# Fitting a nanobody to an XRE-family transcriptional regulator

The target is a Burkholderiaceae transcriptional regulator with an XRE-family helix-turn-helix domain, possibly represented here by a single domain.

Target sequence: MNTATELLTQIRAATKMSQKALATRLRVSQPTVNRILKGQPDCKGATLTAIVALHAEIATQGRPGSPPVSTAASEVG

Starting nanobody: QLQLVESGGGLVQAGGSMRLSCAASRNIVFLAMGWHRQAPGKQRELVAKIILYNTDYADSVKGRFTISRDNTKNTVYLQMNSLKVEDTAVYYCAAYDYSKKRTYWGQGTQVTVSS

Computed backbone of the complex, before any changes:
Amino acid sequence: MNTATELLTQIRAATKMSQKALATRLRVSQPTVNRILKGQPDCKGATLTAIVALHAEIATQGRPGSPPVSTAASEVG
Amino acid sequence: QLQLVESGGGLVQAGGSMRLSCAASRNIVFLAMGWHRQAPGKQRELVAKIILYNTDYADSVKGRFTISRDNTKNTVYLQMNSLKVEDTAVYYCAAYDYSKKRTYWGQGTQVTVSS
């Protein structure tokens, strides 16, 4: 089970959030949530980052929190 | 791995109260935690479960037992009120990890309710 699938499975089981609610919270489409939960190939790095952040937030607060305020700055690498 | 250690069991008179504790060796936030019990000669049965903030209870204990958790102490509790002789059993703490599809059990604590 890949990392995104593992973490999202834990989030869904713990919070009982629907795939639609997860999609809204992660700012992705519901089909994207479904693909990740089914273990399908690599999600975007931004999506994995959002899943990791939500997972850490729940681990600290015991519930899903509000989405973080996004930073508009972009980096040129 | 995850270790679960129950405490708080013992002898109590019918109508009395008792609180069980289950200390976990790791963070329990994403685990489904529960209490099961097994009376002599009977099958082990689910008593109460909690995942995050959602709780569920066996019909035989609703209104009398309360499961709760303290994530800062990695501990789950079972408050048992209005105890009956039929509540006599060994009580086991259980944890289920959805990502590993693995159940962890404690050693059990004896609860004996006398009339």

The site comprises two helical stretches of the target, Glu6 to Ala14 and His55 to Gln61, plus loop residues Met1 and Gly62. Numbering runs sequentially along each chain, without an antibody scheme, and every edit is in the nanobody's binding loops, CDR1 to CDR3. All structures and outcomes are computed, and none is confirmed by experiment.

## Trial 1: p.Ile51Leu/p.Tyr98Phe/p.Ser99Pro

The starting nanobody has no reliable placement on the target, so Ile51 (CDR2), Tyr98 and Ser99 (both CDR3) have no assignable contacts. Would leucine, phenylalanine and proline there be a predicted gain or loss for binding?

A large gain, making this the current lead. Leu51 rests on target Ala14, Phe98 on target Ala13, and Pro99 against target Met1, Glu6, Thr9 and Gln10. Nonpolar side chains plausibly suit the alanines, and proline may stiffen CDR3, but no single edit can take the credit.

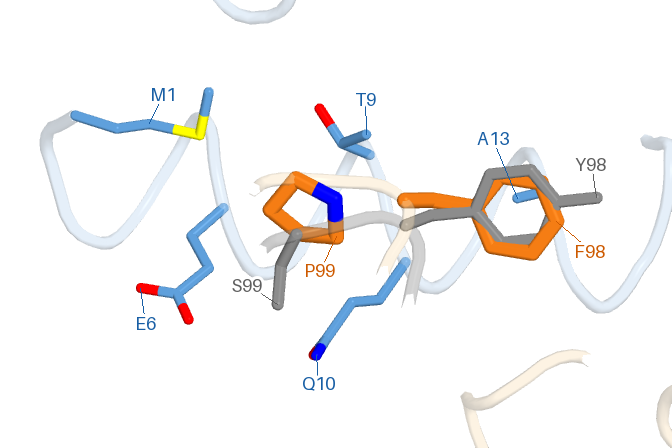
Edits p.Ser99Pro/p.Tyr98Phe, with old side chains gray, new ones orange, and target Met1, Glu6, Thr9, Gln10 and Ala13 blue. Here and below, any dashes link polar atoms that lie close in one sampled model; some don't hold up in repeat predictions, and the text doesn't count them.

## Trial 2: p.Leu51Met/p.Asn54Phe/p.Pro99Thr

Leu51 touches target Ala14, Asn54 (CDR2) grazes it, and Pro99 lies against the target's N-terminal stretch. Is predicted binding tighter or looser after these edits?

Much looser, so the current lead stays. The variant cannot be placed confidently. Losing proline's rigidity or adding bulk near target Ala14 could be responsible.

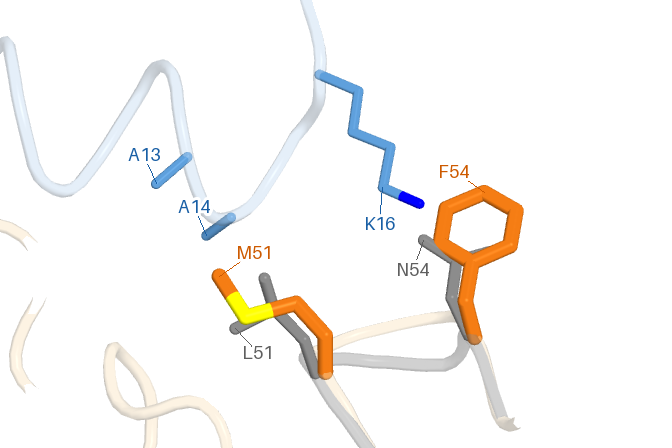
Edits p.Asn54Phe/p.Leu51Met, overlaid on the earlier pose near target Ala13, Ala14 and Lys16.

## Trial 3: p.Ala32Ser/p.Leu51Val/p.Pro99Ser

Ala32 (CDR1) has no steady partner, while Leu51 meets target Ala14 and Pro99 the N-terminal stretch. Would you keep this variant or drop it?

Drop it; predicted binding suffers. Ser32 has no steady partner either and Val51 still meets target Ala14, but Ser99 only skims proline's former partners. The nanobody shifts, and its Phe30 loses target Ala14. Poorer packing at 99 is a likely contributor.

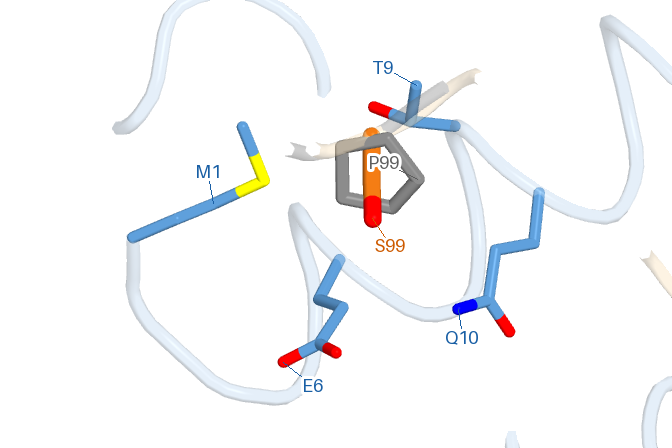
Edit p.Pro99Ser beside target Met1, Glu6, Thr9 and Gln10.

## Trial 4: p.Phe30Tyr/p.Leu51Lys

Phe30 (CDR1) spans both helices, touching target Gln10, Ile11, Ala14, His55, Ile58 and Ala59. Leu51 shares target Ala14. Would tyrosine and lysine be a modelled gain or loss?

A large loss, and neither is kept. No dependable pose emerges, perhaps because burying a hydroxyl or a charge against this largely nonpolar patch is costly.

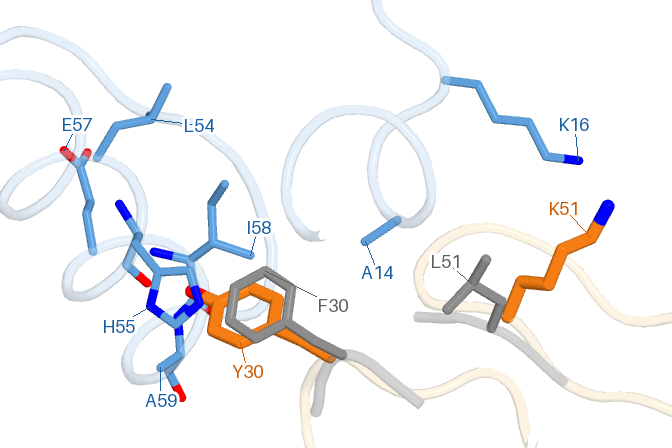
Edits p.Phe30Tyr/p.Leu51Lys, overlaid on the earlier pose near target Ala14, Lys16, His55 and Ile58.

## Trial 5: p.Lys100Arg

Lys100 (CDR3) makes no lasting contact with the target. Should we expect tighter or looser binding with arginine?

Tighter, by prediction, and this becomes the current lead. Arg100 forms a salt bridge with target Glu6, and the pose shifts. This lone edit preserves charge, so the benefit probably comes from arginine's longer reach and its flat guanidinium group, which pairs well with a carboxylate.

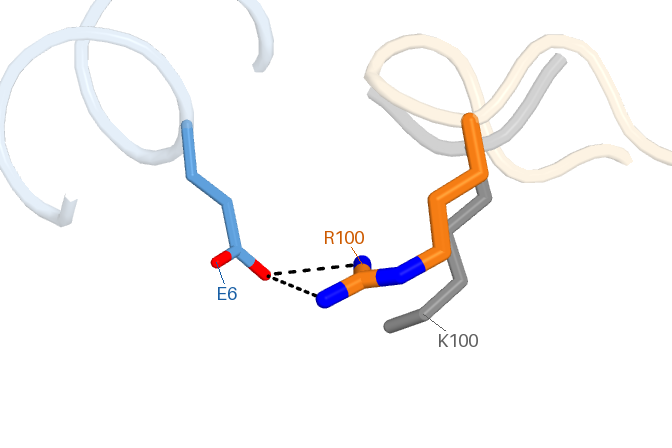
Edit p.Lys100Arg beside target Glu6.

## Trial 6: p.Phe30Gln/p.Leu51Phe/p.Asn54Met

Phe30 bridges the target's helices, Leu51 sits on target Ala14, and Asn54 brushes that alanine. Is this variant one to keep or drop?

Drop it; computed binding suffers greatly, with no trustworthy placement. Glutamine gives up a broad aromatic face, and phenylalanine may crowd position 51.

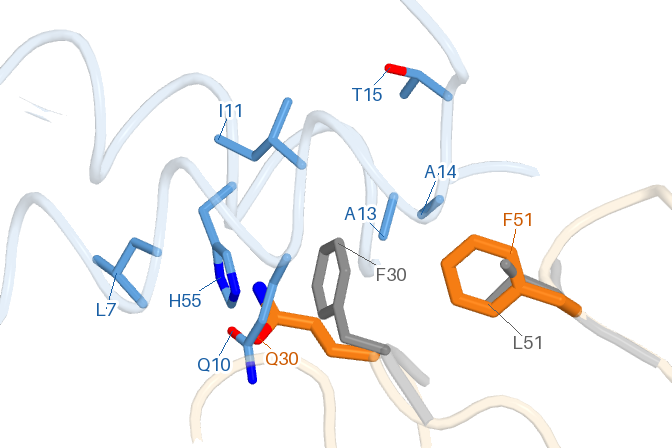
Edits p.Phe30Gln/p.Leu51Phe, overlaid on the earlier pose near target Gln10, Ile11, Ala14 and His55.

## Trial 7: p.Leu52Phe/p.Phe98Ile/p.Arg100Tyr

Leu52 (CDR2) touches target Ala14 and Ile58, Phe98 covers target Ala13, and Arg100 pairs with target Glu6. Would replacing all three be a predicted gain or loss?

A large loss, leaving the current lead in place. The binding geometry becomes uncertain. Tyrosine cannot form the salt bridge, though the two changes in nonpolar shape may matter too.

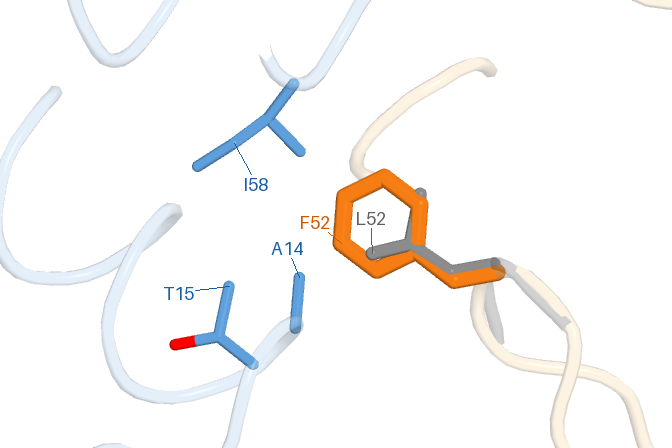
Edit p.Leu52Phe, overlaid on the earlier pose near target Ala14, Thr15 and Ile58.

## Trial 8: p.Phe30Tyr/p.Phe98Asp/p.Pro99Arg

Phe30 contacts both target helices, Phe98 meets target Ala13, and Pro99 the N-terminal stretch. Is modelled binding tighter or looser after these edits?

Far looser, and they are discarded. No convincing pose remains, possibly because charged residues replace two nonpolar contacts. Tyr30 again accompanies a loss, but its own effect is not isolated.

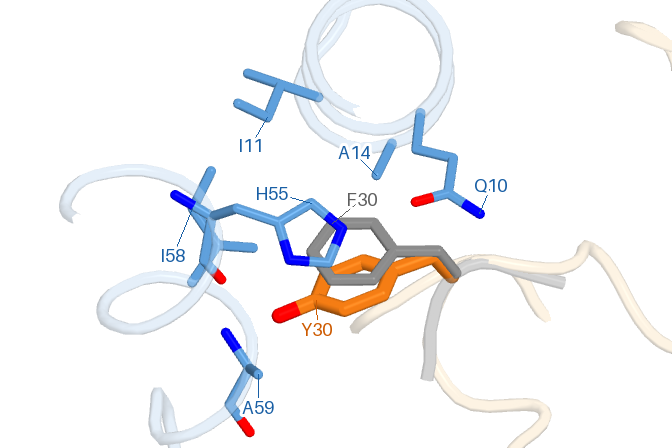
Edit p.Phe30Tyr, overlaid on the earlier pose near target Gln10, Ala14, His55 and Ile58.

## Trial 9: p.Leu52Ala/p.Phe98Tyr

Leu52 lies against target Ala14 and Ile58, and Phe98 against target Ala13. Would you keep or drop a variant that shortens one and adds a hydroxyl to the other?

Drop it; predicted binding falls sharply, and the nanobody's position is unresolved. Alanine probably leaves a gap, while the restored tyrosine may bring a hydroxyl with no partner.

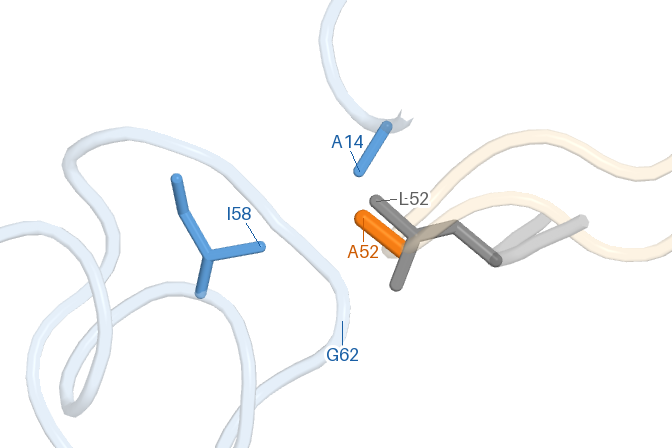
Edit p.Leu52Ala beside target Ala14, Ile58 and Gly62.

## Trial 10: p.Phe30Ile/p.Leu51Phe

Phe30 reaches across the target's helices and shares target Ala14 with Leu51. Would moving the aromatic ring from 30 to 51 be a computed gain or loss?

A large loss, with no reliable pose, so the current lead stands. Both positions stay hydrophobic, which suggests that shape matters as well as greasiness.

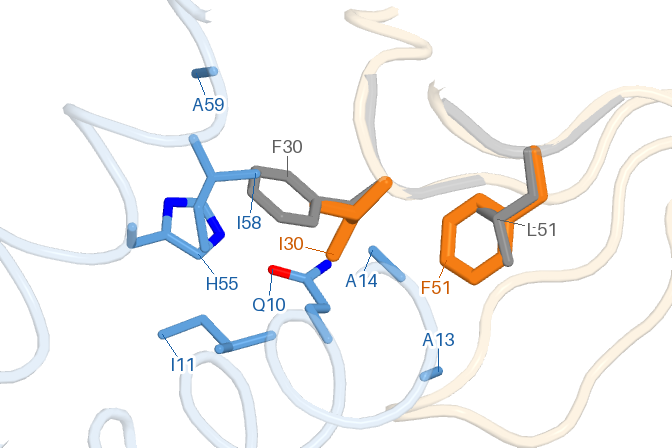
Edits p.Phe30Ile/p.Leu51Phe, overlaid on the earlier pose near target Ala13, Ala14, His55 and Ile58.

## Trial 11: p.Phe30Trp/p.Tyr53Lys

Phe30 now touches target Gln10, Ala14, His55, Ile58 and Ala59, and Tyr53 (CDR2) hydrogen-bonds to the backbone of target Gln61. Is predicted binding tighter or looser with tryptophan and lysine?

Tighter, and both join the current lead. Trp30 keeps phenylalanine's partners, adds target Ile11 and hydrogen-bonds to target His55. Lys53 trades the backbone bond for packing against target Gln61 and Gly62. The larger ring with its NH donor is an appealing explanation, but either edit could contribute.

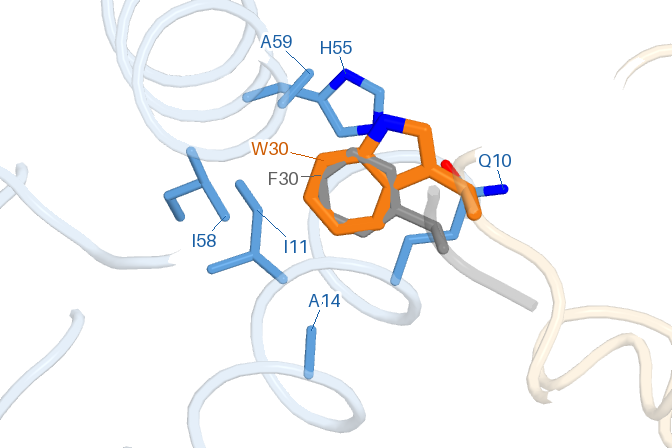
Edit p.Phe30Trp among target Gln10, Ile11, Ala14, His55, Ile58 and Ala59.

## Trial 12: p.Leu51Val/p.Leu52Phe/p.Arg100Asn

Both leucines touch target Ala14, Leu52 also meets target Gly62, and Arg100 pairs with target Glu6. Keep this variant or drop it?

Drop it; modelled binding suffers badly. Val51 only grazes target Ala13 and Ala14, Phe52 meets target Ala14 and Ile58, and Asn100 has no steady partner. Binder Asn54 gains target Lys16, but Trp30 loses target Ile11 and Lys53 loses target Gly62. The missing salt bridge and thinner packing probably both count.

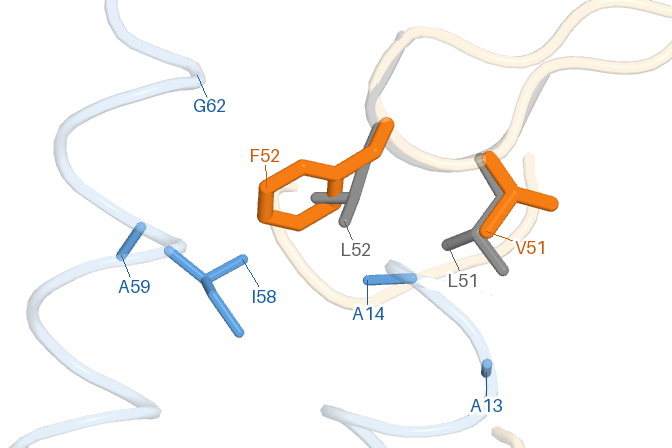
Edits p.Leu52Phe/p.Leu51Val near target Ala13, Ala14 and Ile58, with the earlier binder overlaid on the new pose.

## Trial 13: p.Asn54Asp/p.Arg100His

Asn54 now hydrogen-bonds to the backbone of target Ala14, while Arg100 holds target Glu6. Would aspartate and histidine be a predicted gain or loss?

A large loss, and neither carries forward. The complex is no longer well defined. Aspartate lacks asparagine's hydrogen-bond donor, and histidine is shorter than arginine and mostly neutral, so both polar links may fail.

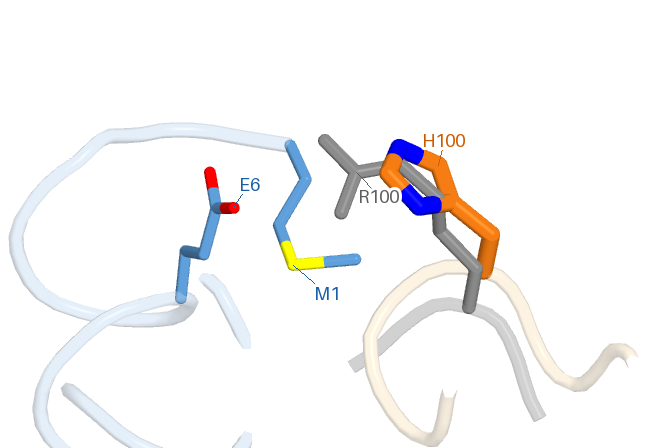
Edit p.Arg100His, overlaid on the earlier pose near target Met1 and Glu6.

## Trial 14: p.Leu51Val/p.Pro99Phe/p.Arg100Tyr

Leu51 contacts target Ala14, Pro99 the N-terminal stretch, and Arg100 target Glu6. Is computed binding tighter or looser after these edits?

Much looser, with no credible placement, and the current lead holds. Two aromatic rings may distort CDR3, and neither supplies a positive charge.

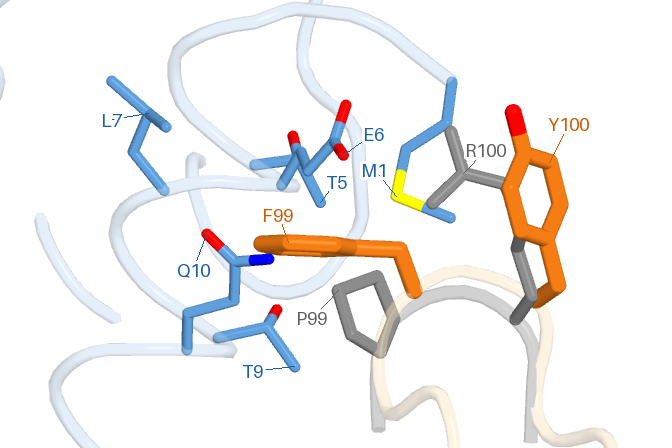
Edits p.Pro99Phe/p.Arg100Tyr, overlaid on the earlier pose near target Met1, Glu6, Thr9 and Gln10.

## Trial 15: p.Val29Leu/p.Leu51Thr

Val29 (CDR1) lightly brushes target Ala59, and Leu51 rests on target Ala14. Would you keep or drop this pair of edits?

Drop it; predicted binding weakens. Leu29 still only brushes target Ala59, while Thr51 touches target Ala14 and hydrogen-bonds to its backbone. The pose shifts: binder Lys53 gains target Ala14 and Thr15, including a backbone-to-backbone bond with the former, but loses target Gly62, and Leu52 loses target Ala14. These mixed changes do not clearly explain the result.

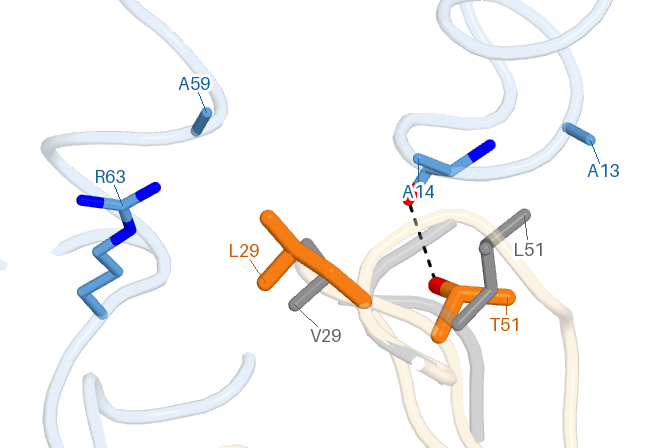
Edits p.Leu51Thr/p.Val29Leu near target Ala14 and Ala59, with the earlier binder overlaid on the new pose.

## Trial 16: p.Leu51Val/p.Leu52Arg/p.Arg100Tyr

The leucines share target Ala14, Leu52 reaches target Gly62, and Arg100 pairs with target Glu6. Would these edits be a modelled gain or loss?

A large loss, and they are set aside. The nanobody cannot be positioned with confidence. Charge arrives at a nonpolar contact and leaves a salt bridge, and both changes are probably costly.

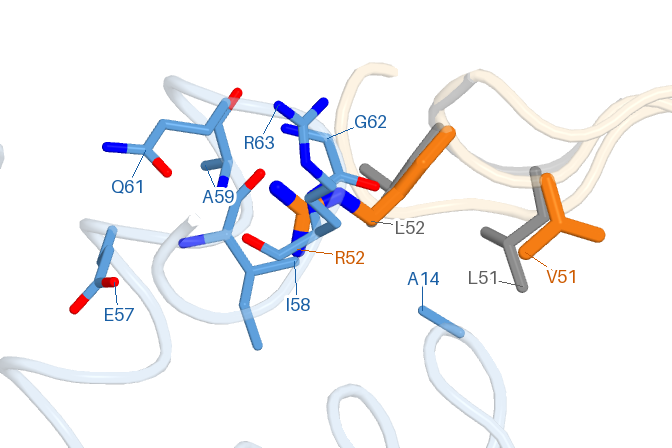
Edits p.Leu52Arg/p.Leu51Val, overlaid on the earlier pose near target Ala14, Ile58 and Gly62.

## What this target wants from a binder

The best design comes from trial 11 and carries p.Phe30Trp/p.Ile51Leu/p.Tyr53Lys/p.Tyr98Phe/p.Ser99Pro/p.Lys100Arg. Its predicted binding is far better than the start's, and its interface is modelled with moderate confidence.

Final nanobody: QLQLVESGGGLVQAGGSMRLSCAASRNIVWLAMGWHRQAPGKQRELVAKILLKNTDYADSVKGRFTISRDNTKNTVYLQMNSLKVEDTAVYYCAAYDFPRKRTYWGQGTQVTVSS

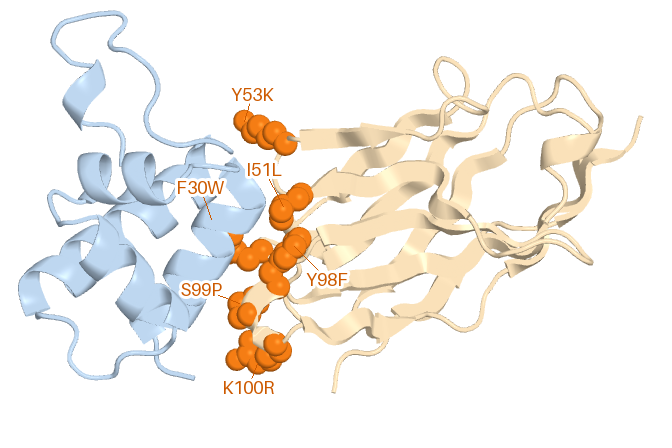
The final complex, with the target pale blue, the binder pale orange, and side chains that differ from the start as orange spheres.

The predictions favor a large aromatic side chain at binder position 30, with tryptophan spanning both helices and hydrogen-bonding to target His55. In CDR2 they favor leucines at 51 and 52 around target Ala14, Asn54 bonding to that alanine's backbone, and Lys53 lying along target Gln61 and Gly62. In CDR3 they favor Phe98 on target Ala13, a compact, rigid Pro99 against the N-terminal stretch, and Arg100 paired with target Glu6.

They disfavor variants that lose the ring at 30 or the arginine at 100, put tyrosine at 30 or 98, reshape the leucines, replace the proline, or bring charge to the nonpolar contacts. Extra hydrogen bonds do not guarantee a predicted gain. Only p.Lys100Arg is tested alone, so the other preferences are inferred from combined edits.